# Reading a nanobody interface on a bacterial SCP2 domain

The binder covered a largely helical surface of a bacterial SCP2 sterol-binding domain-containing protein. Methionines and aromatic rings made much of this face hydrophobic, and a short polar stretch lay along one edge.

The target sequence: MSTPKDIFETRIANKTANADLQKKINAVFRFDLSGPQGGTWIVDFKPGTAGVRQAPEQAQCTVGLTDTDFLAMLDGQMDPTRAFMSGKIKVTGEMMLAMKLGQLFQ

The starting binder, a nanobody: QVQLVESGGGLVQAEGSLRLSCLVSGDIFIYANVGWYRQAPGKQREFVARIGLFGIIKYADSVRGRFTISKDNSKKTLYLQMGSLQPEDTAVYYCRLEFGGVYWGQGTQVTVSS

Modelled complex:
Amino acid sequence: MSTPKDIFETRIANKTANADLQKKINAVFRFDLSGPQGGTWIVDFKPGTAGVRQAPEQAQCTVGLTDTDFLAMLDGQMDPTRAFMSGKIKVTGEMMLAMKLGQLFQ
Amino acid sequence: QVQLVESGGGLVQAEGSLRLSCLVSGDIFIYANVGWYRQAPGKQREFVARIGLFGIIKYADSVRGRFTISKDNSKKTLYLQMGSLQPEDTAVYYCRLEFGGVYWGQGTQVTVSS
Repeated sequence: MSTPKDIFETRIANKTANADLQKKINAVFRFDLSGPQGGTWIVDFKPGTAGVRQAPEQAQCTVGLTDTDFLAMLDGQMDPTRAFMSGKIKVTGEMMLAMKLGQLFQ
Repeated sequence: QVQLVESGGGLVQAEGSLRLSCLVSGDIFIYANVGWYRQAPGKQREFVARIGLFGIIKYADSVRGRFTISKDNSKKTLYLQMGSLQPEDTAVYYCRLEFGGVYWGQGTQVTVSS
């Protein structure tokens, strides 16, 4: 059983260390997860500062959802487009950057 | 008001390649599930590939590894790069956009000869 914290600090952190992904994405994302296993994570793909931090920093693109919806999305149990349309996912900031997030969720 | 116009179809020999394009009129292209379906003569229209929010991509099993879907948001254009084409890939290929409602293009014919 993986928590959002485990996923951010292992799987996603490993991806931020990948130099090719840093070049492709070259942006900072914020994830605001509500719920008992929630929190605020910064996912930084900028060369030189890349990494994952649990901190309330500003980012170029912010994604908000519940902890359980985050896990459902990763498991393929929730379609992000339909979840966005129904209000389960809130995306703010540079919306075009959200299109690069699929690289994180493989 | 959303219109989808496919192009790039044609006749190609087996093992060949084609690239399909779908030009979409409207900014909802950026947020929508956009994808490709195909319909062979006498068969039901079937899913091929789609790309949605966050750039998450799904492929039908029959095309995984041979086809690549992508999009260019600035040009509002969806692409399907088709490689290792076989006669069973022969079909009319349709662009599909889903954002609340569903929108279809008129299709482009792909014919793969043996």

Residues were numbered sequentially along each chain, with no antibody scheme. All structures and outcomes here were computed, by predicting each complex and assessing its interface, and none was measured. Each mutant was made from the baseline, the best design up to that point, and compared with it.

## The polar edge and its neighbors

The first mutant had glycine in place of the binder's Asn33, in CDR1, and phenylalanine in place of Gly52, in CDR2. Asn33 had hydrogen-bonded to the target's Asp79 and Thr81, while Gly52 only grazed Thr81 and Met99. The calculation disfavored the pair and could not place the binder reliably. Either the missing amide or the added ring could have been responsible.

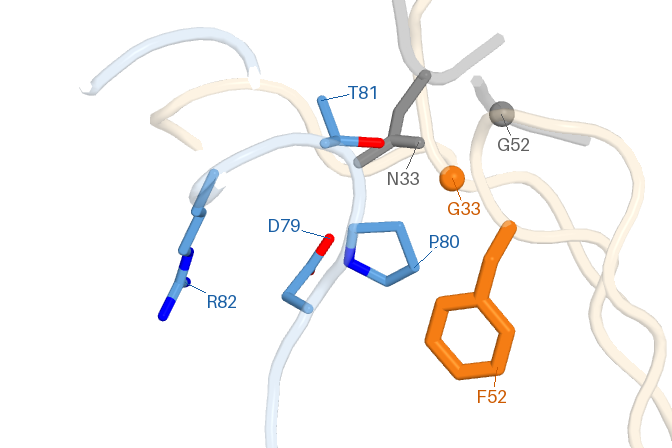
Glycine in place of Asn33 and phenylalanine in place of Gly52, with old side chains gray, new ones orange and the target's Asp79, Pro80, Thr81 and Arg82 blue. Only one of the repeated predictions is pictured each time, with dashes for its possible hydrogen bonds; the discussion ignores those that don't recur across predictions.

Glycine in place of Asn33 was then tried alone, removing the side chain that met the target's Asp79 and Thr81. This too was disfavored, and the binding mode remained uncertain. An amide can both donate and accept hydrogen bonds, which probably suited the neighboring carboxylate and hydroxyl.

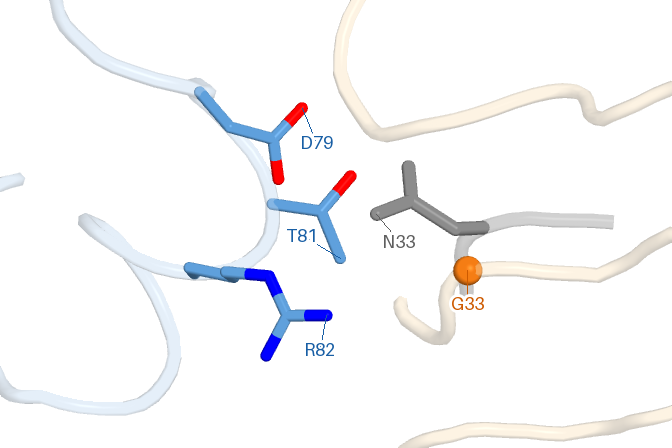
Glycine in place of Asn33, near the target's Asp79, Thr81 and Arg82.

Next came lysine in place of Leu53, in CDR2, with leucine in place of Phe99, in CDR3. Leu53 had rested on the target's Pro80, Thr81 and Phe84, its backbone hydrogen-bonded to Thr81, and Phe99 had leaned on Met85. The mutant was strongly disfavored. No dependable structure of the complex emerged. A charge among nonpolar groups was a plausible cause, though the swaps were not separated.

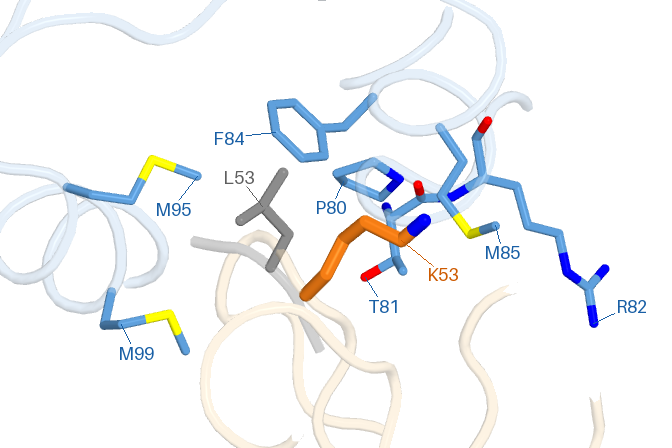
Lysine in place of Leu53, superimposed on the baseline pose, with the target's Pro80, Thr81, Phe84 and Met95.

Glycine in place of the binder's Phe99 removed the ring that lay against the target's Met85. The calculation favored this swap, and it entered the baseline. Gly99 hardly reached Met85, so the contacts did not explain the gain. Perhaps the ring had constrained the loop more than its packing was worth.

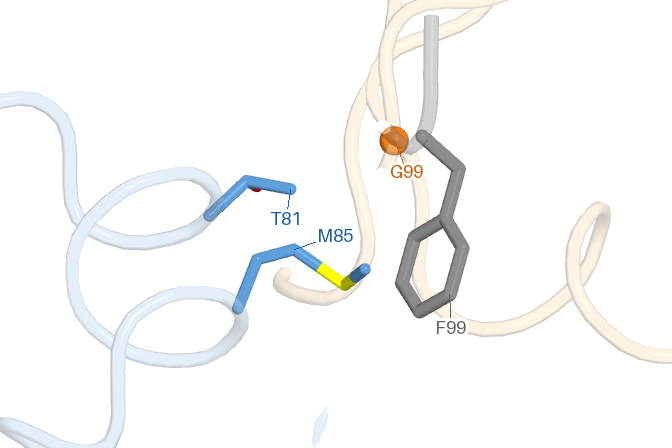
Glycine in place of Phe99, beside the target's Thr81 and Met85.

## Around Pro80, Thr81 and Phe84

One mutant combined isoleucine in place of Tyr31, in CDR1, with valine in place of Ile56, in CDR2. The tyrosine had touched the target's Phe84 and Met95, and Ile56 had covered Pro80, Gly102 and Phe105. The combination was disfavored. Ile31 met Phe84 and Met85, while Val56 kept only Phe105. Trimming both side chains may have left too little surface covered.

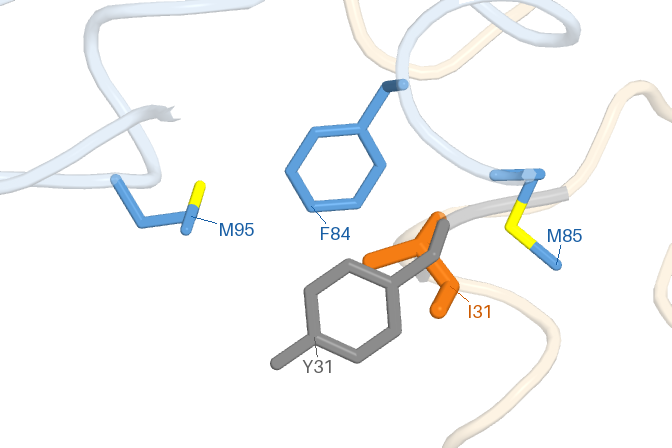
Isoleucine in place of Tyr31, with the target's Phe84, Met85 and Met95.

Leucine went in place of both Gly52, which skimmed the target's Thr81, and Ile56, which lay on Pro80, Gly102 and Phe105. The calculation disfavored this by a wide margin. Leu56 kept the same partners, Leu52 pressed on Pro80, and Leu53 reached the target's Met99. However, the binder's Arg50 lost its salt bridge to Asp79 and Tyr31 left Phe84, suggesting that added bulk at position 52 had shifted the binder.

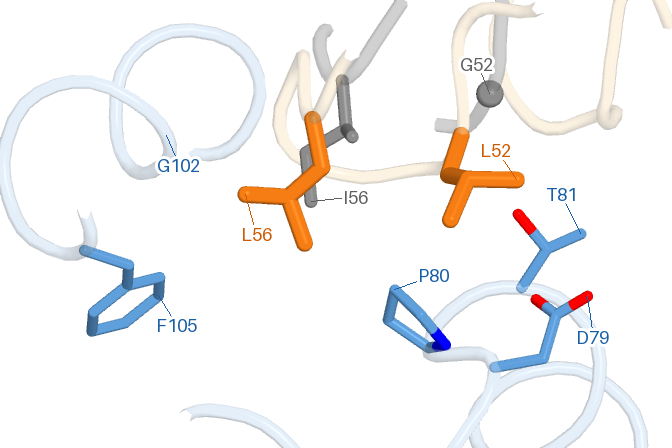
Leucine in place of both Ile56 and Gly52, near the target's Pro80, Thr81, Gly102 and Phe105.

Aspartate in place of Asn33 kept the shape of the binder's hydrogen-bonding partner for Asp79 and Thr81 but added a negative charge. It was heavily disfavored. Asp33 only brushed the target's Thr81 and Arg82, and a new backbone hydrogen bond from Leu53 to the target's Met99 did not compensate. A carboxylate cannot donate a hydrogen bond to Asp79 and was probably repelled by it.

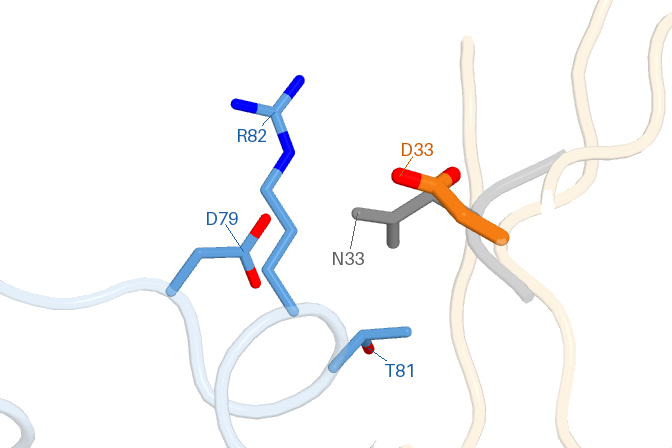
Aspartate in place of Asn33, facing the target's Asp79, Thr81 and Arg82.

Arginine was put in place of Leu53, whose side chain sat on the target's Phe84 and whose backbone bonded to Thr81. The calculation strongly disfavored it and gave no trustworthy orientation for the binder. This single swap supported the inference that the nonpolar site accommodated a charged group poorly.

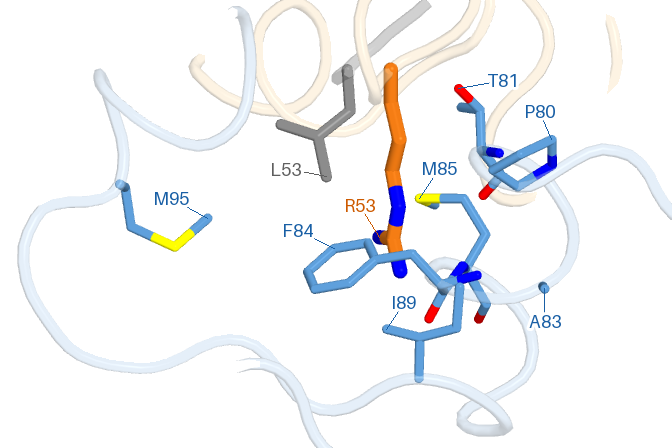
Arginine in place of Leu53, overlaid on the baseline pose, with the target's Thr81, Phe84, Ile89 and Met95.

Tyrosine in place of Asn33 and glutamine in place of Leu53 altered both the binder's link to Asp79 and Thr81 and its contact with Phe84. The mutant was sharply disfavored, and its position on the target was unresolved. The ring may have been too large for the polar edge, the glutamine too polar for the hydrophobic face, or both.

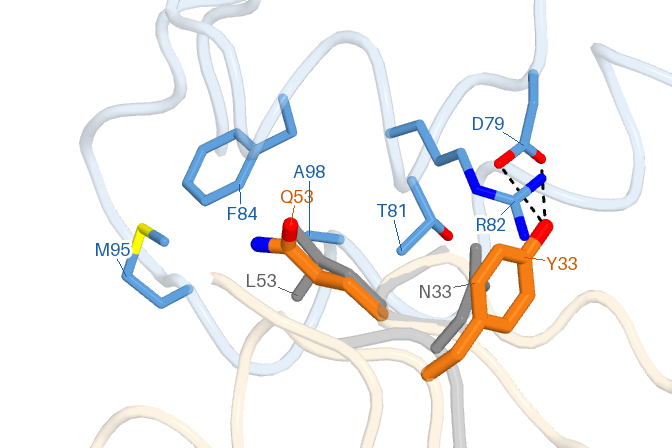
Glutamine in place of Leu53 and tyrosine in place of Asn33, near the target's Asp79, Thr81, Phe84 and Met95.

In CDR1, valine in place of Ala32 accompanied histidine in place of Asn33. The alanine had made only glancing contact with the target's Thr81 and Met85, while the asparagine bonded to Asp79 and Thr81. Again the calculation strongly disfavored the mutant and found no reliable arrangement. Histidine can form hydrogen bonds, but enlarging adjacent residues may have spoiled the geometry.

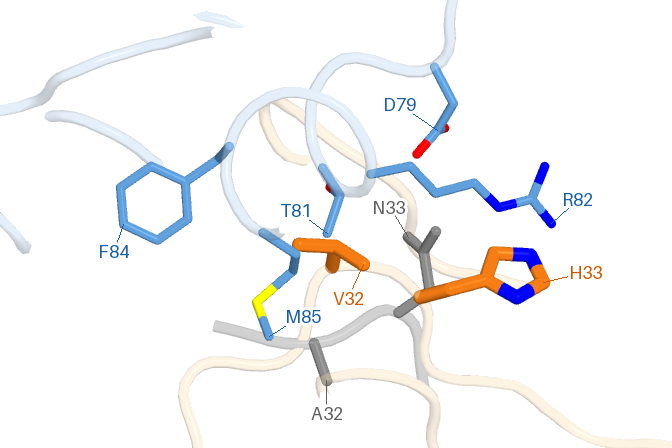
Histidine in place of Asn33 and valine in place of Ala32, set onto the baseline pose beside the target's Asp79, Thr81 and Met85.

## CDR2 and the hydrophobic pocket

Isoleucine in place of Gly52 was paired with leucine in place of Phe54. Gly52 scarcely touched the target's Thr81, whereas Phe54 filled a pocket lined by Pro80, Thr81, Phe84, Ile89, Val91, Ala98 and Leu101, with a backbone hydrogen bond to Gly102. The pair was strongly disfavored. The complex could not be modelled with confidence, leaving crowding at 52 and an underfilled pocket as candidate explanations.

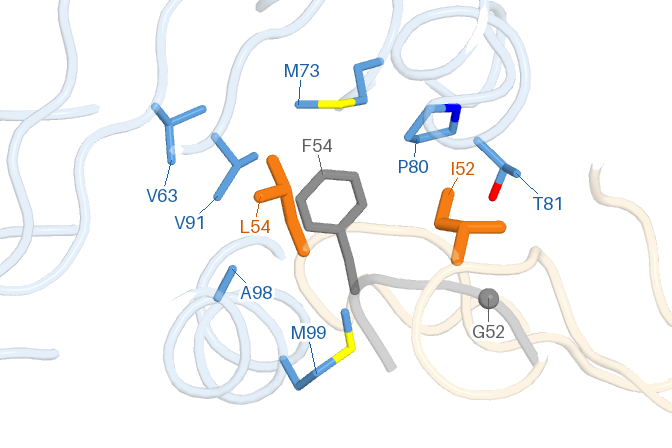
Leucine in place of Phe54 and isoleucine in place of Gly52, with the target's Pro80, Thr81, Val91 and Ala98.

Arginine in place of Gly52, on its own, put a long side chain where the binder had just skirted Thr81. The calculation disfavored it. Arg52 lay against the target's Asp79 without forming a salt bridge, Ile28 reached Met85, and Tyr31 gained a backbone hydrogen bond to Thr81. Meanwhile Arg50 lost Asp79 and Ile56 lost Pro80. Glycine probably allowed a close approach that larger residues disturbed.

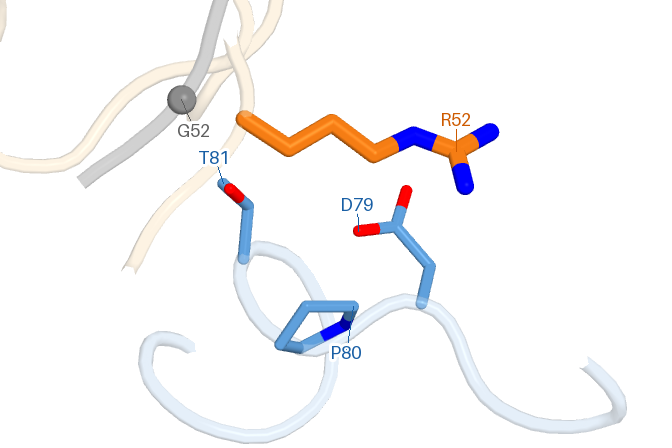
Arginine in place of Gly52, next to the target's Asp79, Pro80 and Thr81.

Another mutant carried tryptophan in place of Tyr31, which touched the target's Phe84 and Met95, and asparagine in place of the pocket-filling Phe54. It was heavily disfavored, with no well-defined binding mode. A small polar amide seemed a poor substitute for a buried ring, although the tryptophan could also have contributed.

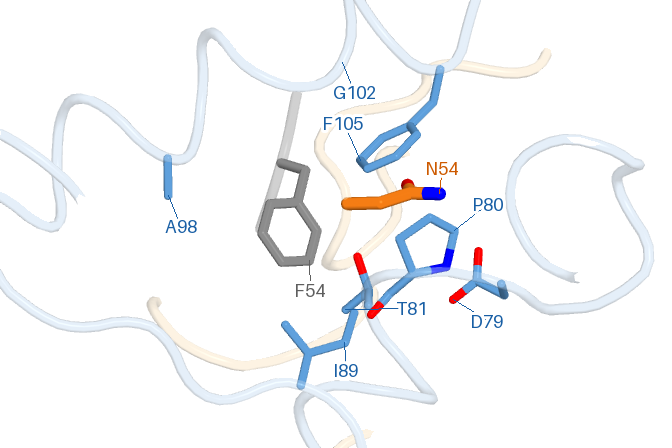
Asparagine in place of Phe54, superimposed on the baseline pose among the target's Pro80, Ile89, Ala98 and Phe105.

## From Arg82 across to Phe105

Threonine in place of Ile28, in CDR1, came with asparagine in place of Arg50, in CDR2. Ile28 had lightly touched the target's Met85. Arg50 had formed a salt bridge with Asp79 but also sat near the target's positively charged Arg82. The calculation favored the mutant, and both swaps were carried forward.

Neither new residue held a persistent target contact. The binder's Ile30 now rested on Met95 and Met99, Tyr31 made a backbone hydrogen bond to Thr81, and framework Lys71 left Met99. Relief of repulsion from Arg82 may have outweighed the lost salt bridge, but neither swap was tested alone.

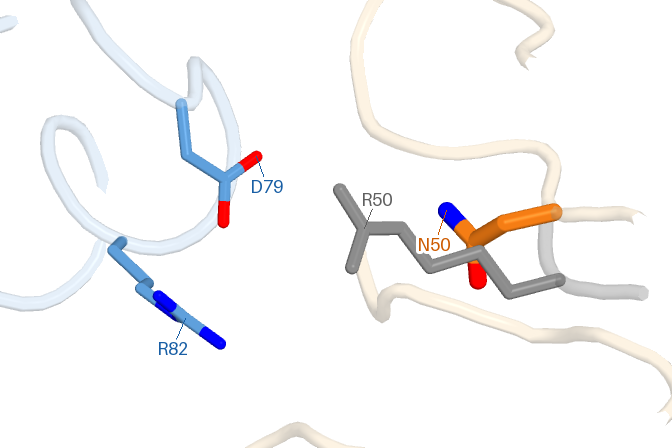
Asparagine in place of Arg50, near the target's Asp79 and Arg82.

Phenylalanine in place of Leu53 was combined with valine in place of Ile56. In this baseline, Leu53 lay on the target's Pro80, Thr81 and Phe84, and Ile56 on Phe105. The pair was favored and became part of the baseline.

Phe53 kept the backbone hydrogen bond to Thr81 and spread over the target's Phe84, Ala98 and Met99, while Val56 retained Phe105. The binder's Phe54 gained Thr81 and Phe84, and Tyr31 gained Met96, although Tyr31 lost its backbone bond and Ile30 lost its methionine contacts. A broader nonpolar face at 53 plausibly helped, but its share could not be separated from the valine's.

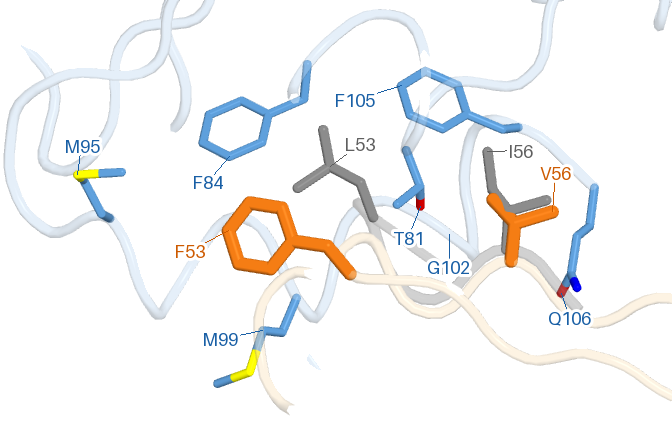
Phenylalanine in place of Leu53 and valine in place of Ile56, with the target's Thr81, Phe84, Met99 and Phe105.

Serine in place of Asn33 was tried with methionine in place of Ile57, in CDR2. Asn33 had bonded to the target's Asp79 and rested on Thr81, and the backbone of Ile57 had bonded to Gln106. The calculation disfavored the mutant by a large margin. Both hydrogen bonds disappeared, and the binder's Glu98 lost its packing against Arg82. New contacts elsewhere, including Tyr31 moving from Met96 to Met95, did not make up the difference. Serine was probably too short to reach Asp79, though Met57 may have shared the blame.

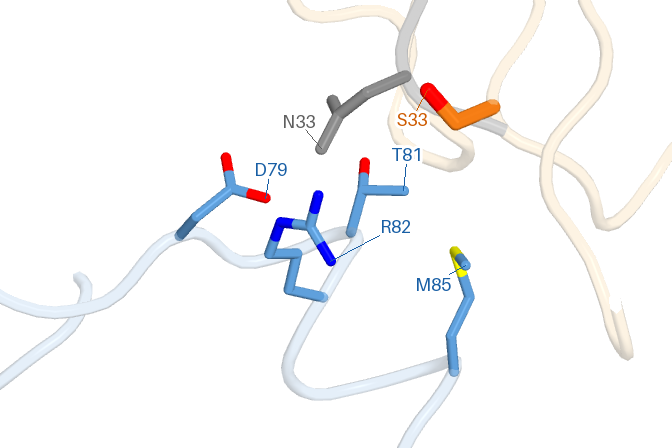
Serine in place of Asn33, with the target's Asp79, Thr81, Arg82 and Met85.

Isoleucine in place of Tyr31, now alone, replaced a ring that lay on the target's Met96. The calculation was essentially indifferent, and the baseline kept its tyrosine. Ile31 settled on Phe84 and Met85, apparently trading one hydrophobic contact for a comparable one. Because the baseline had changed, this did not show which swap had hurt the earlier Ile31 and Val56 pair.

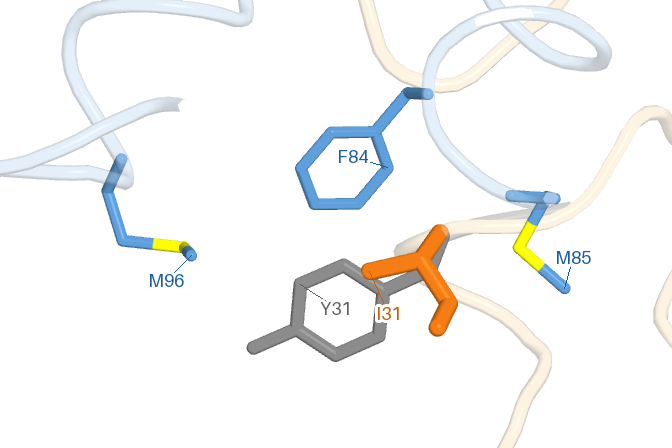
Isoleucine in place of Tyr31, near the target's Phe84, Met85 and Met96.

## What the surface asked of a binder

The best design carried Thr28, Asn50, Phe53, Val56 and Gly99. The calculation strongly favored it over the starting nanobody and predicted its interface with confidence.

Its sequence: QVQLVESGGGLVQAEGSLRLSCLVSGDTFIYANVGWYRQAPGKQREFVANIGFFGVIKYADSVRGRFTISKDNSKKTLYLQMGSLQPEDTAVYYCRLEGGGVYWGQGTQVTVSS

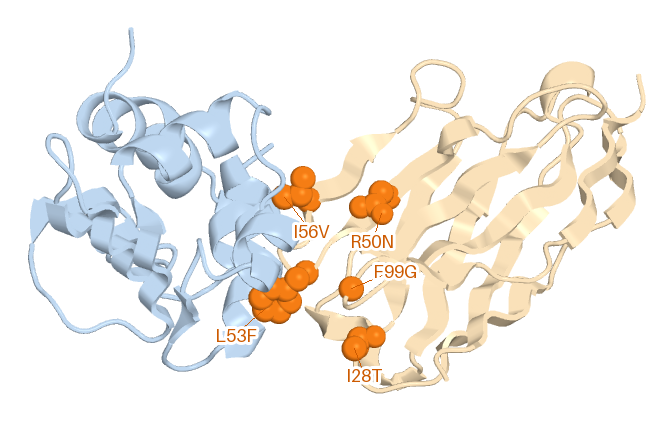
The final complex, with the target pale blue, the binder pale orange and side chains that differ from the start as orange spheres.

The predictions favored a hydrophobic CDR2 core, with the binder's Phe54 in the pocket, Phe53 across the target's Phe84, Ala98 and Met99, and Val56 against Phe105. Backbone hydrogen bonds to the target's Thr81, Gly102 and Gln106 held this segment in the model. At the polar edge, the calculation preferred asparagine at binder position 33 in every comparison, while the binder's Lys58 and Glu98 paired with the target's Asp79 and Arg82. Position 31 accepted tyrosine or isoleucine, and glycine was favored over phenylalanine at 99.

The predictions argued against a side chain at 52, a charged or polar residue at 53, and an acid facing Asp79. Smaller residues at 54 also fared badly, though only alongside other swaps. More tentatively, they favored keeping positive charge at 50 away from the target's Arg82, although the binder's Arg96 remained near it in the best design.